# Mutating a minibinder against a Serratia regulator protein

Target sequence: MAVVQEIDAEMDARLAAISASAPDEWSAFAGRCRAYLAMTIEPQVQRILLRDSPSVLGAEHLQASRLQCIASMTNMLQKLMEQRTIATTAPEVLAHLINGGLMDAALWIANQQDEKTALEQALAGLTLLLNGLRPTAA

Starting binder sequence: SINPAVMQAMMAALFYPGSNDDGSDADEEALEELFDLAVEALEEAGDDDEEDIEFLRRFFERIREAAQQ

Computed backbone of the complex, before any changes:
Amino acid sequence: MAVVQEIDAEMDARLAAISASAPDEWSAFAGRCRAYLAMTIEPQVQRILLRDSPSVLGAEHLQASRLQCIASMTNMLQKLMEQRTIATTAPEVLAHLINGGLMDAALWIANQQDEKTALEQALAGLTLLLNGLRPTAA
Amino acid sequence: SINPAVMQAMMAALFYPGSNDDGSDADEEALEELFDLAVEALEEAGDDDEEDIEFLRRFFERIREAAQQ
């Protein structure tokens, strides 16, 4: 009861930060990226992540989920570019880069002995990368 | 090794756009499909633990609720 309740409250706070309470669409997008990385250190998520999955069907599920994620990110990035909130580039290519980076960072965090420190370092790096998408002050 | 299919499905859920500008229910069908993909990937990895499946269910339900706000 208490363990389940505590995990739910932390998940609620992360999800609320990326939807209703985000001040703008850029903050919502960046918040989604941060929430993904943060959830990798949740004990329940780590239990799921560390299961061995050498399966042909697992590869098909990965591909289907990846394509769905890329499509959603592409749409969000395209809107941000149209609003001039971020620099203009090919939004699908950018979505592939962000998706791949988030997946690799999450796996890296999950394999560290000090996951909280690894998460802090990954979030700092993510912030630098995402800020690079903002238009330059010319 | 790590289960990347479940990780990818959870990421896809976090980037679920919620209700469309026109109020379409197509996005809820996509979220349900992602949940099914995650559960199937979990079960294929040999994880039939009800606590893990229930965690995924609660995660996807929270995504759905957040999208409706």

The target was a Serratia protein annotated as containing a transcriptional regulator Rv0078-like C-terminal domain, and the binder was a 69-residue, three-helix miniprotein. All structures and outcomes here were computed rather than measured, so every statement about binding is a prediction from a modelled interface.

The site was largely helical. Binder helix 1 lay against a hydrophobic surface that included target Y36, M73, L102 and M103. Helix 2 ran past target H61 and S65, an acidic stretch faced target R47 and R51, and helix 3 covered target M11, V45 and I48. Throughout, target residues are labelled as such, and all others belong to the binder. Each variant was made from the running best, initially the starting design, and compared with it.

## The end of helix 2 and the adjoining loop

A45S came out level with the running best in the prediction. The alanine had only grazed target R51, D52 and S53, and the serine was similarly loose against target S53, S55 and L57. Its hydroxyl found no steady hydrogen-bond partner, and the mutation was not kept.

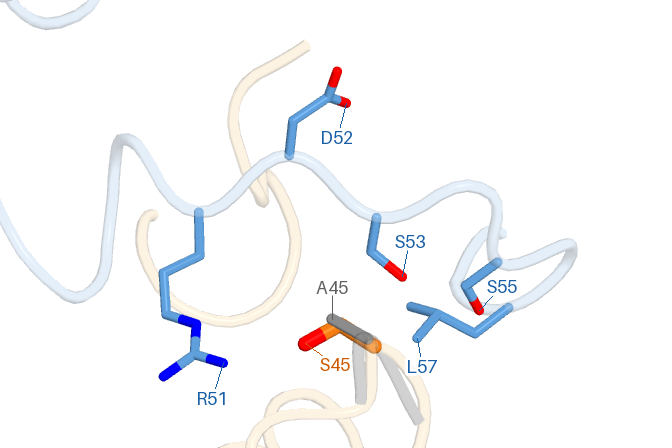
A45S beside target R51, S53 and L57, with the old side chain in gray, the new one in orange and target residues in blue. The close-ups each come from a single predicted structure, whose polar contacts are dashed; some don't hold up in repeat predictions, and the text doesn't count them.

G46S, in the loop just beyond, also made no appreciable difference in silico. Serine formed a hydrogen bond to target R51, which glycine had scarcely reached, and the D48 backbone bonded to the same arginine. However, the salt bridges from D47 to target R51 and from D49 to target R47 disappeared. The gains and losses may have cancelled, and glycine stayed.

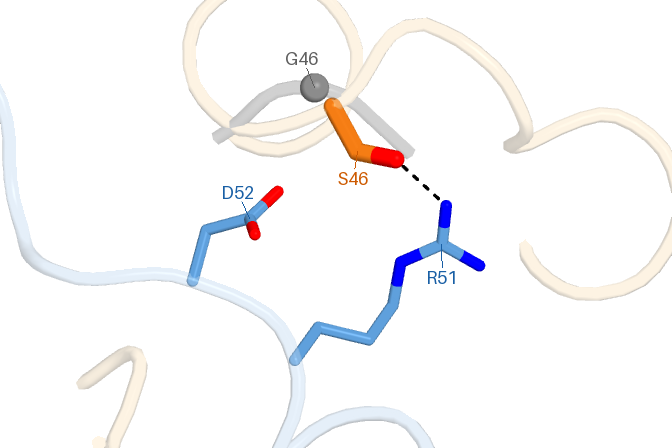
G46S shown with target R51 and D52.

## Side chains along the helical faces

The variant combining A5V and F59Y matched the running best in the prediction. In helix 1, valine retained alanine's contacts with target H61 and L62 and also reached target G58. In helix 3, tyrosine lay against target M11 and M39 as phenylalanine had, with no hydrogen bond from its hydroxyl. The extra bulk appeared to be accommodated without benefit, and neither mutation was retained.

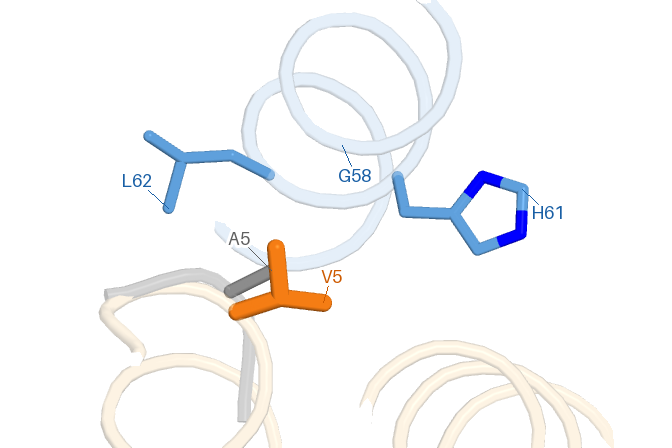
A5V against target G58, H61 and L62.

M7A together with Y16S left the predicted standing unchanged. Although much shorter than methionine, alanine still touched target L49 and M103, and neighbouring V6 gained a contact with target L49. At the end of helix 1, position 16 lost its backbone hydrogen bond to target R32, and the serine only skimmed target S72 and M76. The pair was set aside without revealing whether both mutations were neutral or had opposing effects.

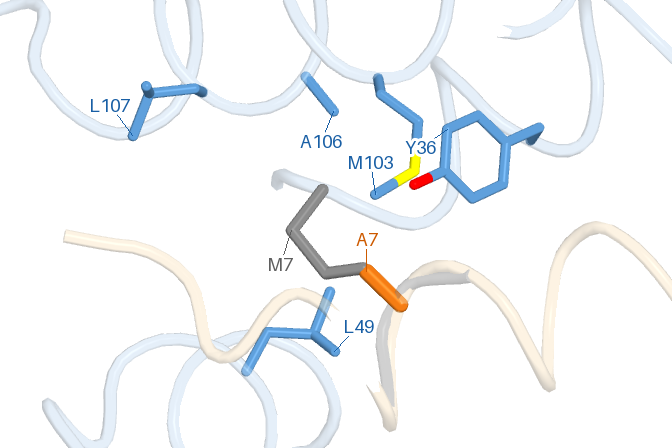
M7A among target Y36, L49, M103 and L107.

E44D performed on a par with the running best in silico. The glutamate in helix 2 had rested against target L57 and H61, hydrogen-bonding to that histidine and to the backbone of target G58. Aspartate, one methylene shorter, kept the histidine bond and the leucine contact but lost the backbone bond, which therefore seemed to contribute little. E44 remained.

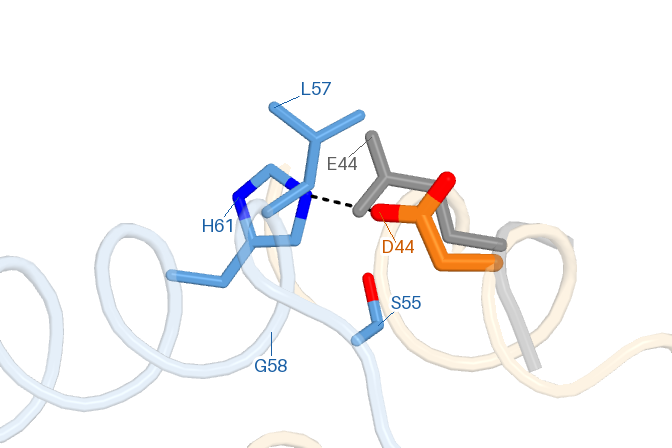
E44D near target L57, G58 and H61.

With M11L and Y16F, the design came out neither ahead nor behind in the prediction. Leucine preserved the methionine's contacts with target Y36, C69, L102 and M103, but no longer reached target M73 or N99. Phenylalanine at position 16 made only glancing contact, and the backbone bond to target R32 was lost. A shorter hydrophobic residue apparently covered enough of the surface at position 11, though the pair was not adopted.

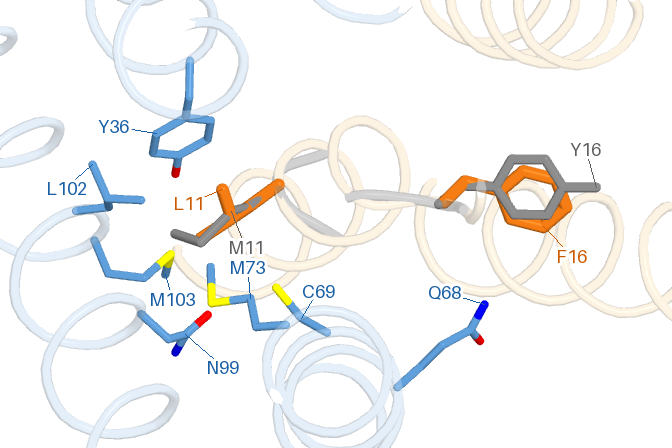
The M11L, Y16F variant with target Y36, C69, M73, L102 and M103.

F59I tied with the running best in silico. Replacing the ring with a smaller, branched side chain gave up firm packing against target M11 and M39, and the salt bridge from R58 to target D8 was also lost. New contacts elsewhere, including R62 with target I7 and A45 with target R51, may have compensated. Phenylalanine was retained.

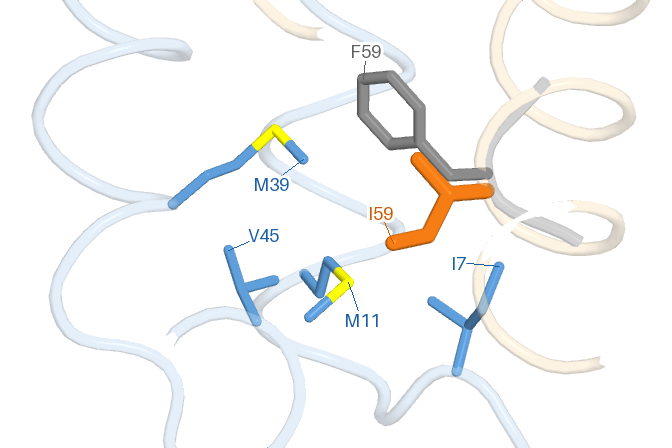
F59I facing target I7, M11, M39 and V45.

Pairing E44G with Q69L produced no clear change in the prediction. Glycine gave up all the glutamate's interactions with target L57, G58 and H61. At the C terminus, glutamine had just brushed target S19 and A20, and leucine found no lasting partner. Exposed hydrogen bonds compete with water and often yield little net energy, which could explain why those of E44 were dispensable. Neither mutation was carried forward.

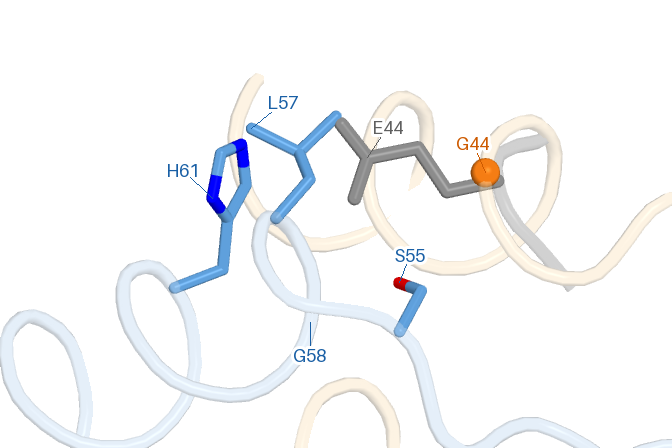
E44G alongside target L57, G58 and H61.

## The N-terminal loop and the helix 2 flank

I2V finished even with the running best in the prediction. Isoleucine had sat against a cluster of leucines, target L49, L50 and L107, and the smaller valine lost touch with target L50. Elsewhere, R62 gained a hydrogen bond to the backbone of target D8. The cluster seemed to tolerate a slightly smaller nonpolar partner, but valine was not kept.

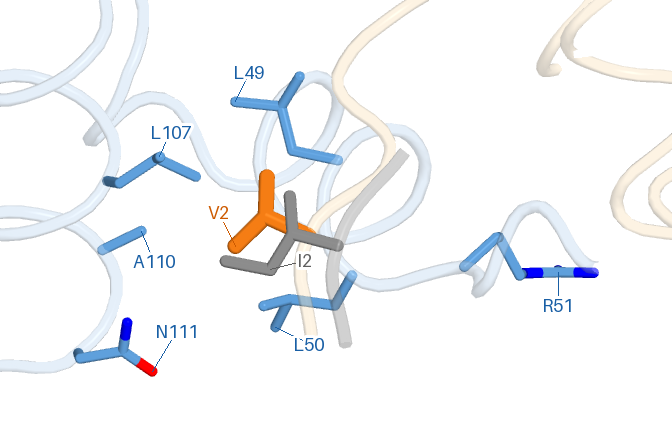
I2V at target L49, L50 and L107.

L34F underperformed the running best in silico and was discarded. Leucine in helix 2 had contacted target S65 and Q68, whereas phenylalanine kept only the glutamine. F15 gained a contact with target C69, and Y16 lost its backbone bond to target R32. Earlier variants had lost that bond without penalty, so a poorer fit of the rigid ring against this polar stretch of helix was the more plausible explanation.

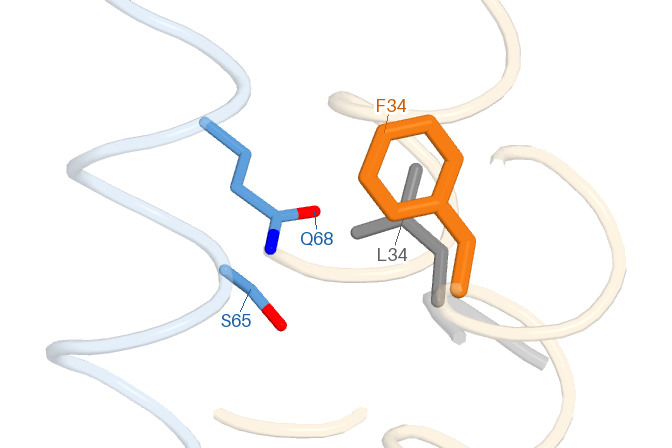
L34F opposite target S65 and Q68.

The combination of E44K and A45S came out level in the prediction. Lysine still lay along target L57 and H61, as its long aliphatic stem allows, but made none of the glutamate's hydrogen bonds. Serine merely grazed target P54, and F15 lost contact with target M76. Even a charge reversal was thus tolerated at position 44 in this pairing, and the running best stood.

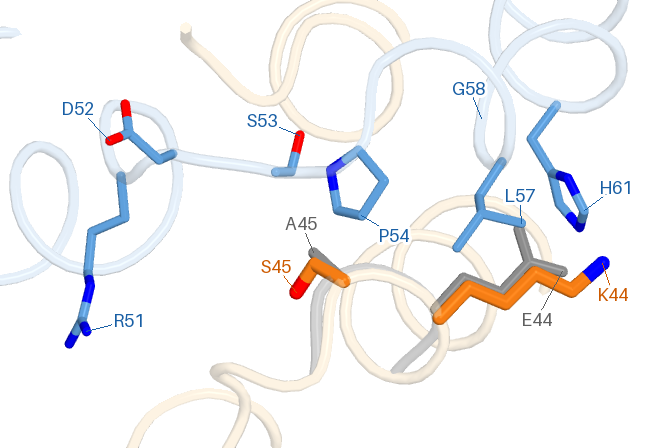
E44K and A45S with target P54, L57, G58 and H61.

A45V neither outperformed nor underperformed the running best in silico. Valine turned alanine's faint approach to target S53 into a packing contact. A small patch against a polar loop residue probably buried too little hydrophobic surface to matter, and alanine stayed.

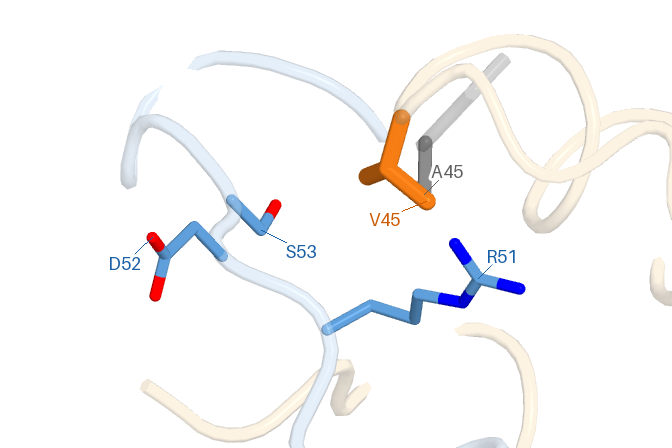
A45V next to target R51, D52 and S53.

## The surface around target I48 and L49

D21N with F55Y gave much the same prediction as the running best. The loop aspartate had been only marginally in touch with target K79, and asparagine had no steady contact. In helix 3, tyrosine kept the ring's contacts with target M11, V45 and I48 while exchanging target Q44 for target I7, and L56 no longer packed against target I48. Aromatic coverage of the patch was largely preserved, which may explain the tie. The pair was not retained.

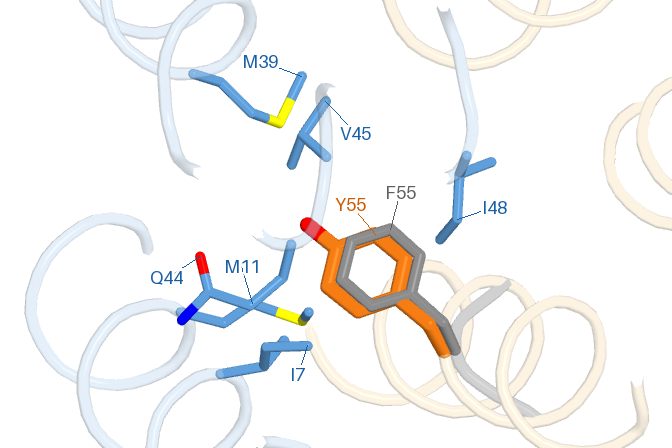
F55Y among target I7, M11, Q44, V45 and I48.

A variant carrying V6Y and L56A came out behind in the prediction. Both original side chains had packed against target I48. Tyrosine instead contacted target L49 and L57, while alanine hardly reached the isoleucine. Contacts were also lost between I2 and target L49, A5 and target H61, and F15 and target M76. Reduced coverage of target I48, or displacement of helix 1 by the bulky ring, could have been responsible. Neither mutation was tested alone, and both were dropped.

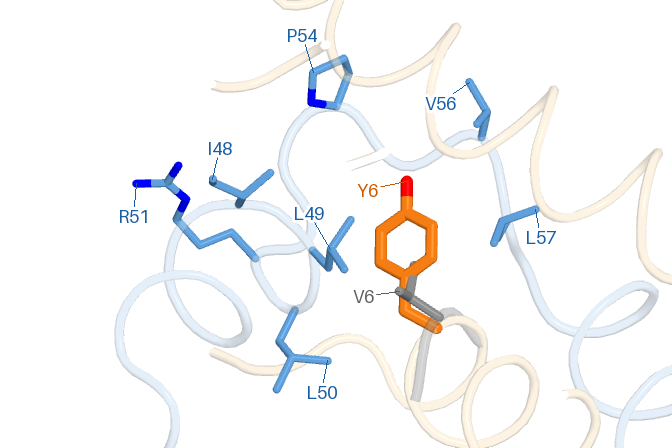
V6Y with target I48, L49 and L57.

A variant carrying I2F and Y16A outperformed the running best in silico and replaced it. Phenylalanine met the same target leucines as isoleucine, L49, L50 and L107, but offered them a broader nonpolar face. Alanine at position 16 made little contact, and the backbone hydrogen bond to target R32 now came from P17. Nearby, S19 gained packing and a hydrogen bond with target S72, although L56 lost its contact with target I48. Fuller coverage of the leucines and a closer approach of the loop after helix 1 were both plausible causes, and the credit could not be divided between the mutations.

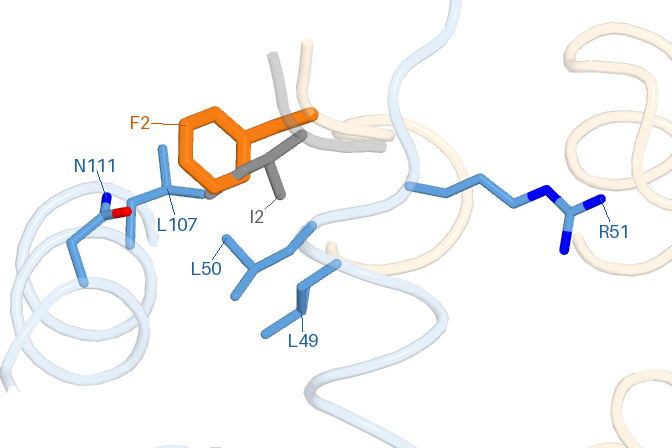
I2F against target L49, L50 and L107.

## Helix 1 and the neighbouring face of helix 2

M7A, added to the I2F and Y16A background, came out ahead in the prediction and became the running best. Methionine had touched target Y36, L49 and M103, and alanine kept the latter pair. V6 gained packing against target L49, A41 against target H61, and E51 formed a salt bridge with target R47. Contacts of E44 with target H61 and A66 with target L15 were lost.

Here the gain belonged to M7A. Alanine is compact and favors helices, so it may have let helix 1 settle more comfortably against the target. Yet the same mutation had brought no gain alongside Y16S in the starting design, suggesting that its benefit depended on the surrounding sequence or had been masked by the serine.

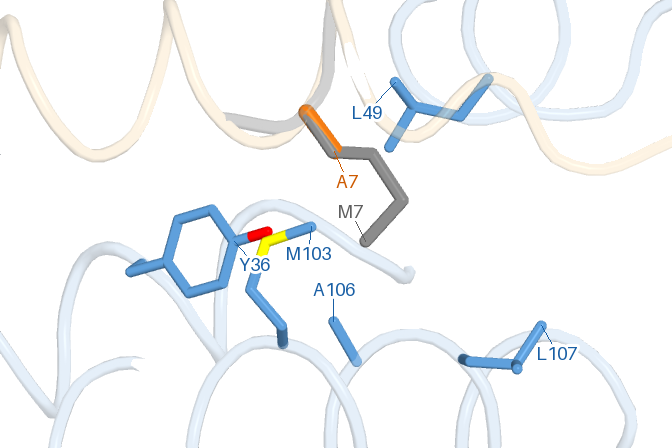
M7A beside target Y36, L49, M103 and A106.

Introduced together, F15E and A41R underperformed the running best by a wide margin in silico. F15 had occupied a largely hydrophobic pocket formed by target F29, R32, C33, M73 and L102, while A41 had rested against target H61. The variant could not be placed reliably on the target, so no new contacts could be assigned. Burying a carboxylate in place of an aromatic ring is generally costly, and arginine might also have crowded the histidine. Either or both could have caused the decline, and the pair was rejected.

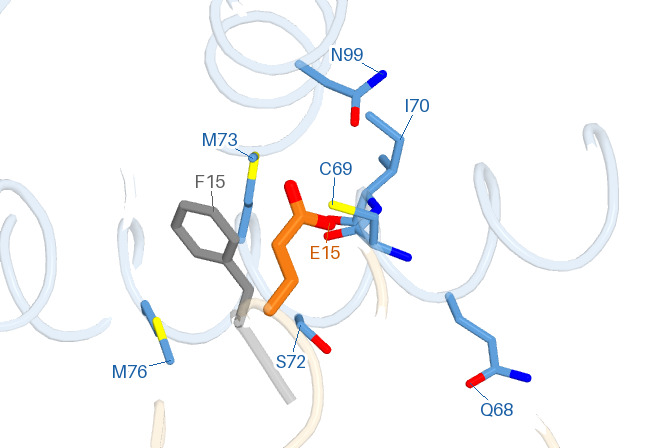
F15E laid onto the earlier design's pose, with target C69, S72, M73 and M76.

A30I drew level with the running best in the prediction. Isoleucine in helix 2 packed against target Q68, which alanine had only brushed. Elsewhere, N20 gained a hydrogen bond to target N75, and E44 lost its bond to the backbone of target G58. These peripheral exchanges apparently amounted to little, and the mutation was not kept.

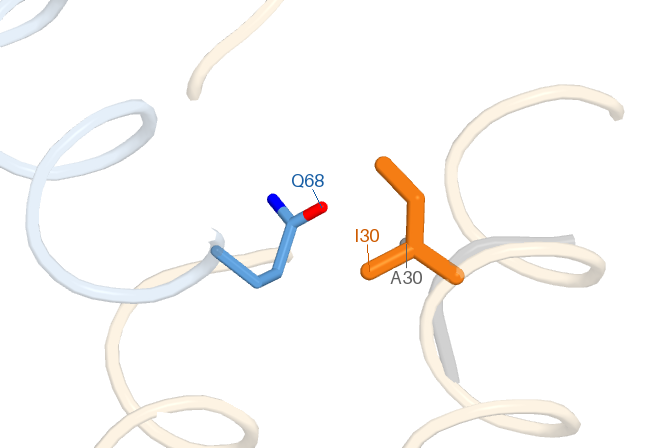
A30I beside target Q68.

## The interface as a whole

The best design overall carried I2F, M7A and Y16A, and it outperformed the starting design in silico with a confidently predicted interface.

Final binder sequence: SFNPAVAQAMMAALFAPGSNDDGSDADEEALEELFDLAVEALEEAGDDDEEDIEFLRRFFERIREAAQQ

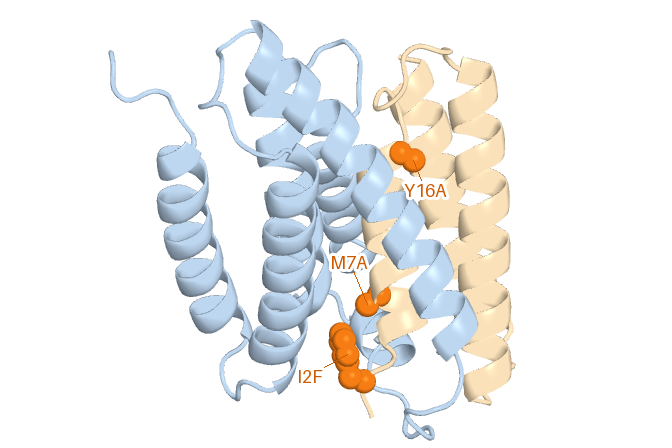
The final complex, with the target in pale blue, the binder in pale orange and side chains that differ from the start as orange spheres.

The predictions favored a hydrophobic helix 1 with large and small side chains in the appropriate places. M11, L14 and F15 covered the central surface around target Y36, M73 and L102, with leucine tolerated at position 11, and Q8 hydrogen-bonded to target N99. Phenylalanine at position 2, against the target's leucine cluster, was favored in combination with alanine at position 16. In that background, alanine was also preferred to methionine at position 7.

Around this core, the best model kept leucine at position 34, nonpolar L42, F55 and L56 over target I48, and acidic residues at positions 47, 49, 51 and 52 facing target R47 and R51. Positions 44, 45, 46 and 59 accepted the substitutions tried without predicted gain. The changes that the predictions advised against were phenylalanine at position 34, a bulky residue at 6 paired with a truncated one at 56, and above all charged residues placed together at 15 and 41, where the favored design had an aromatic ring and a small alanine.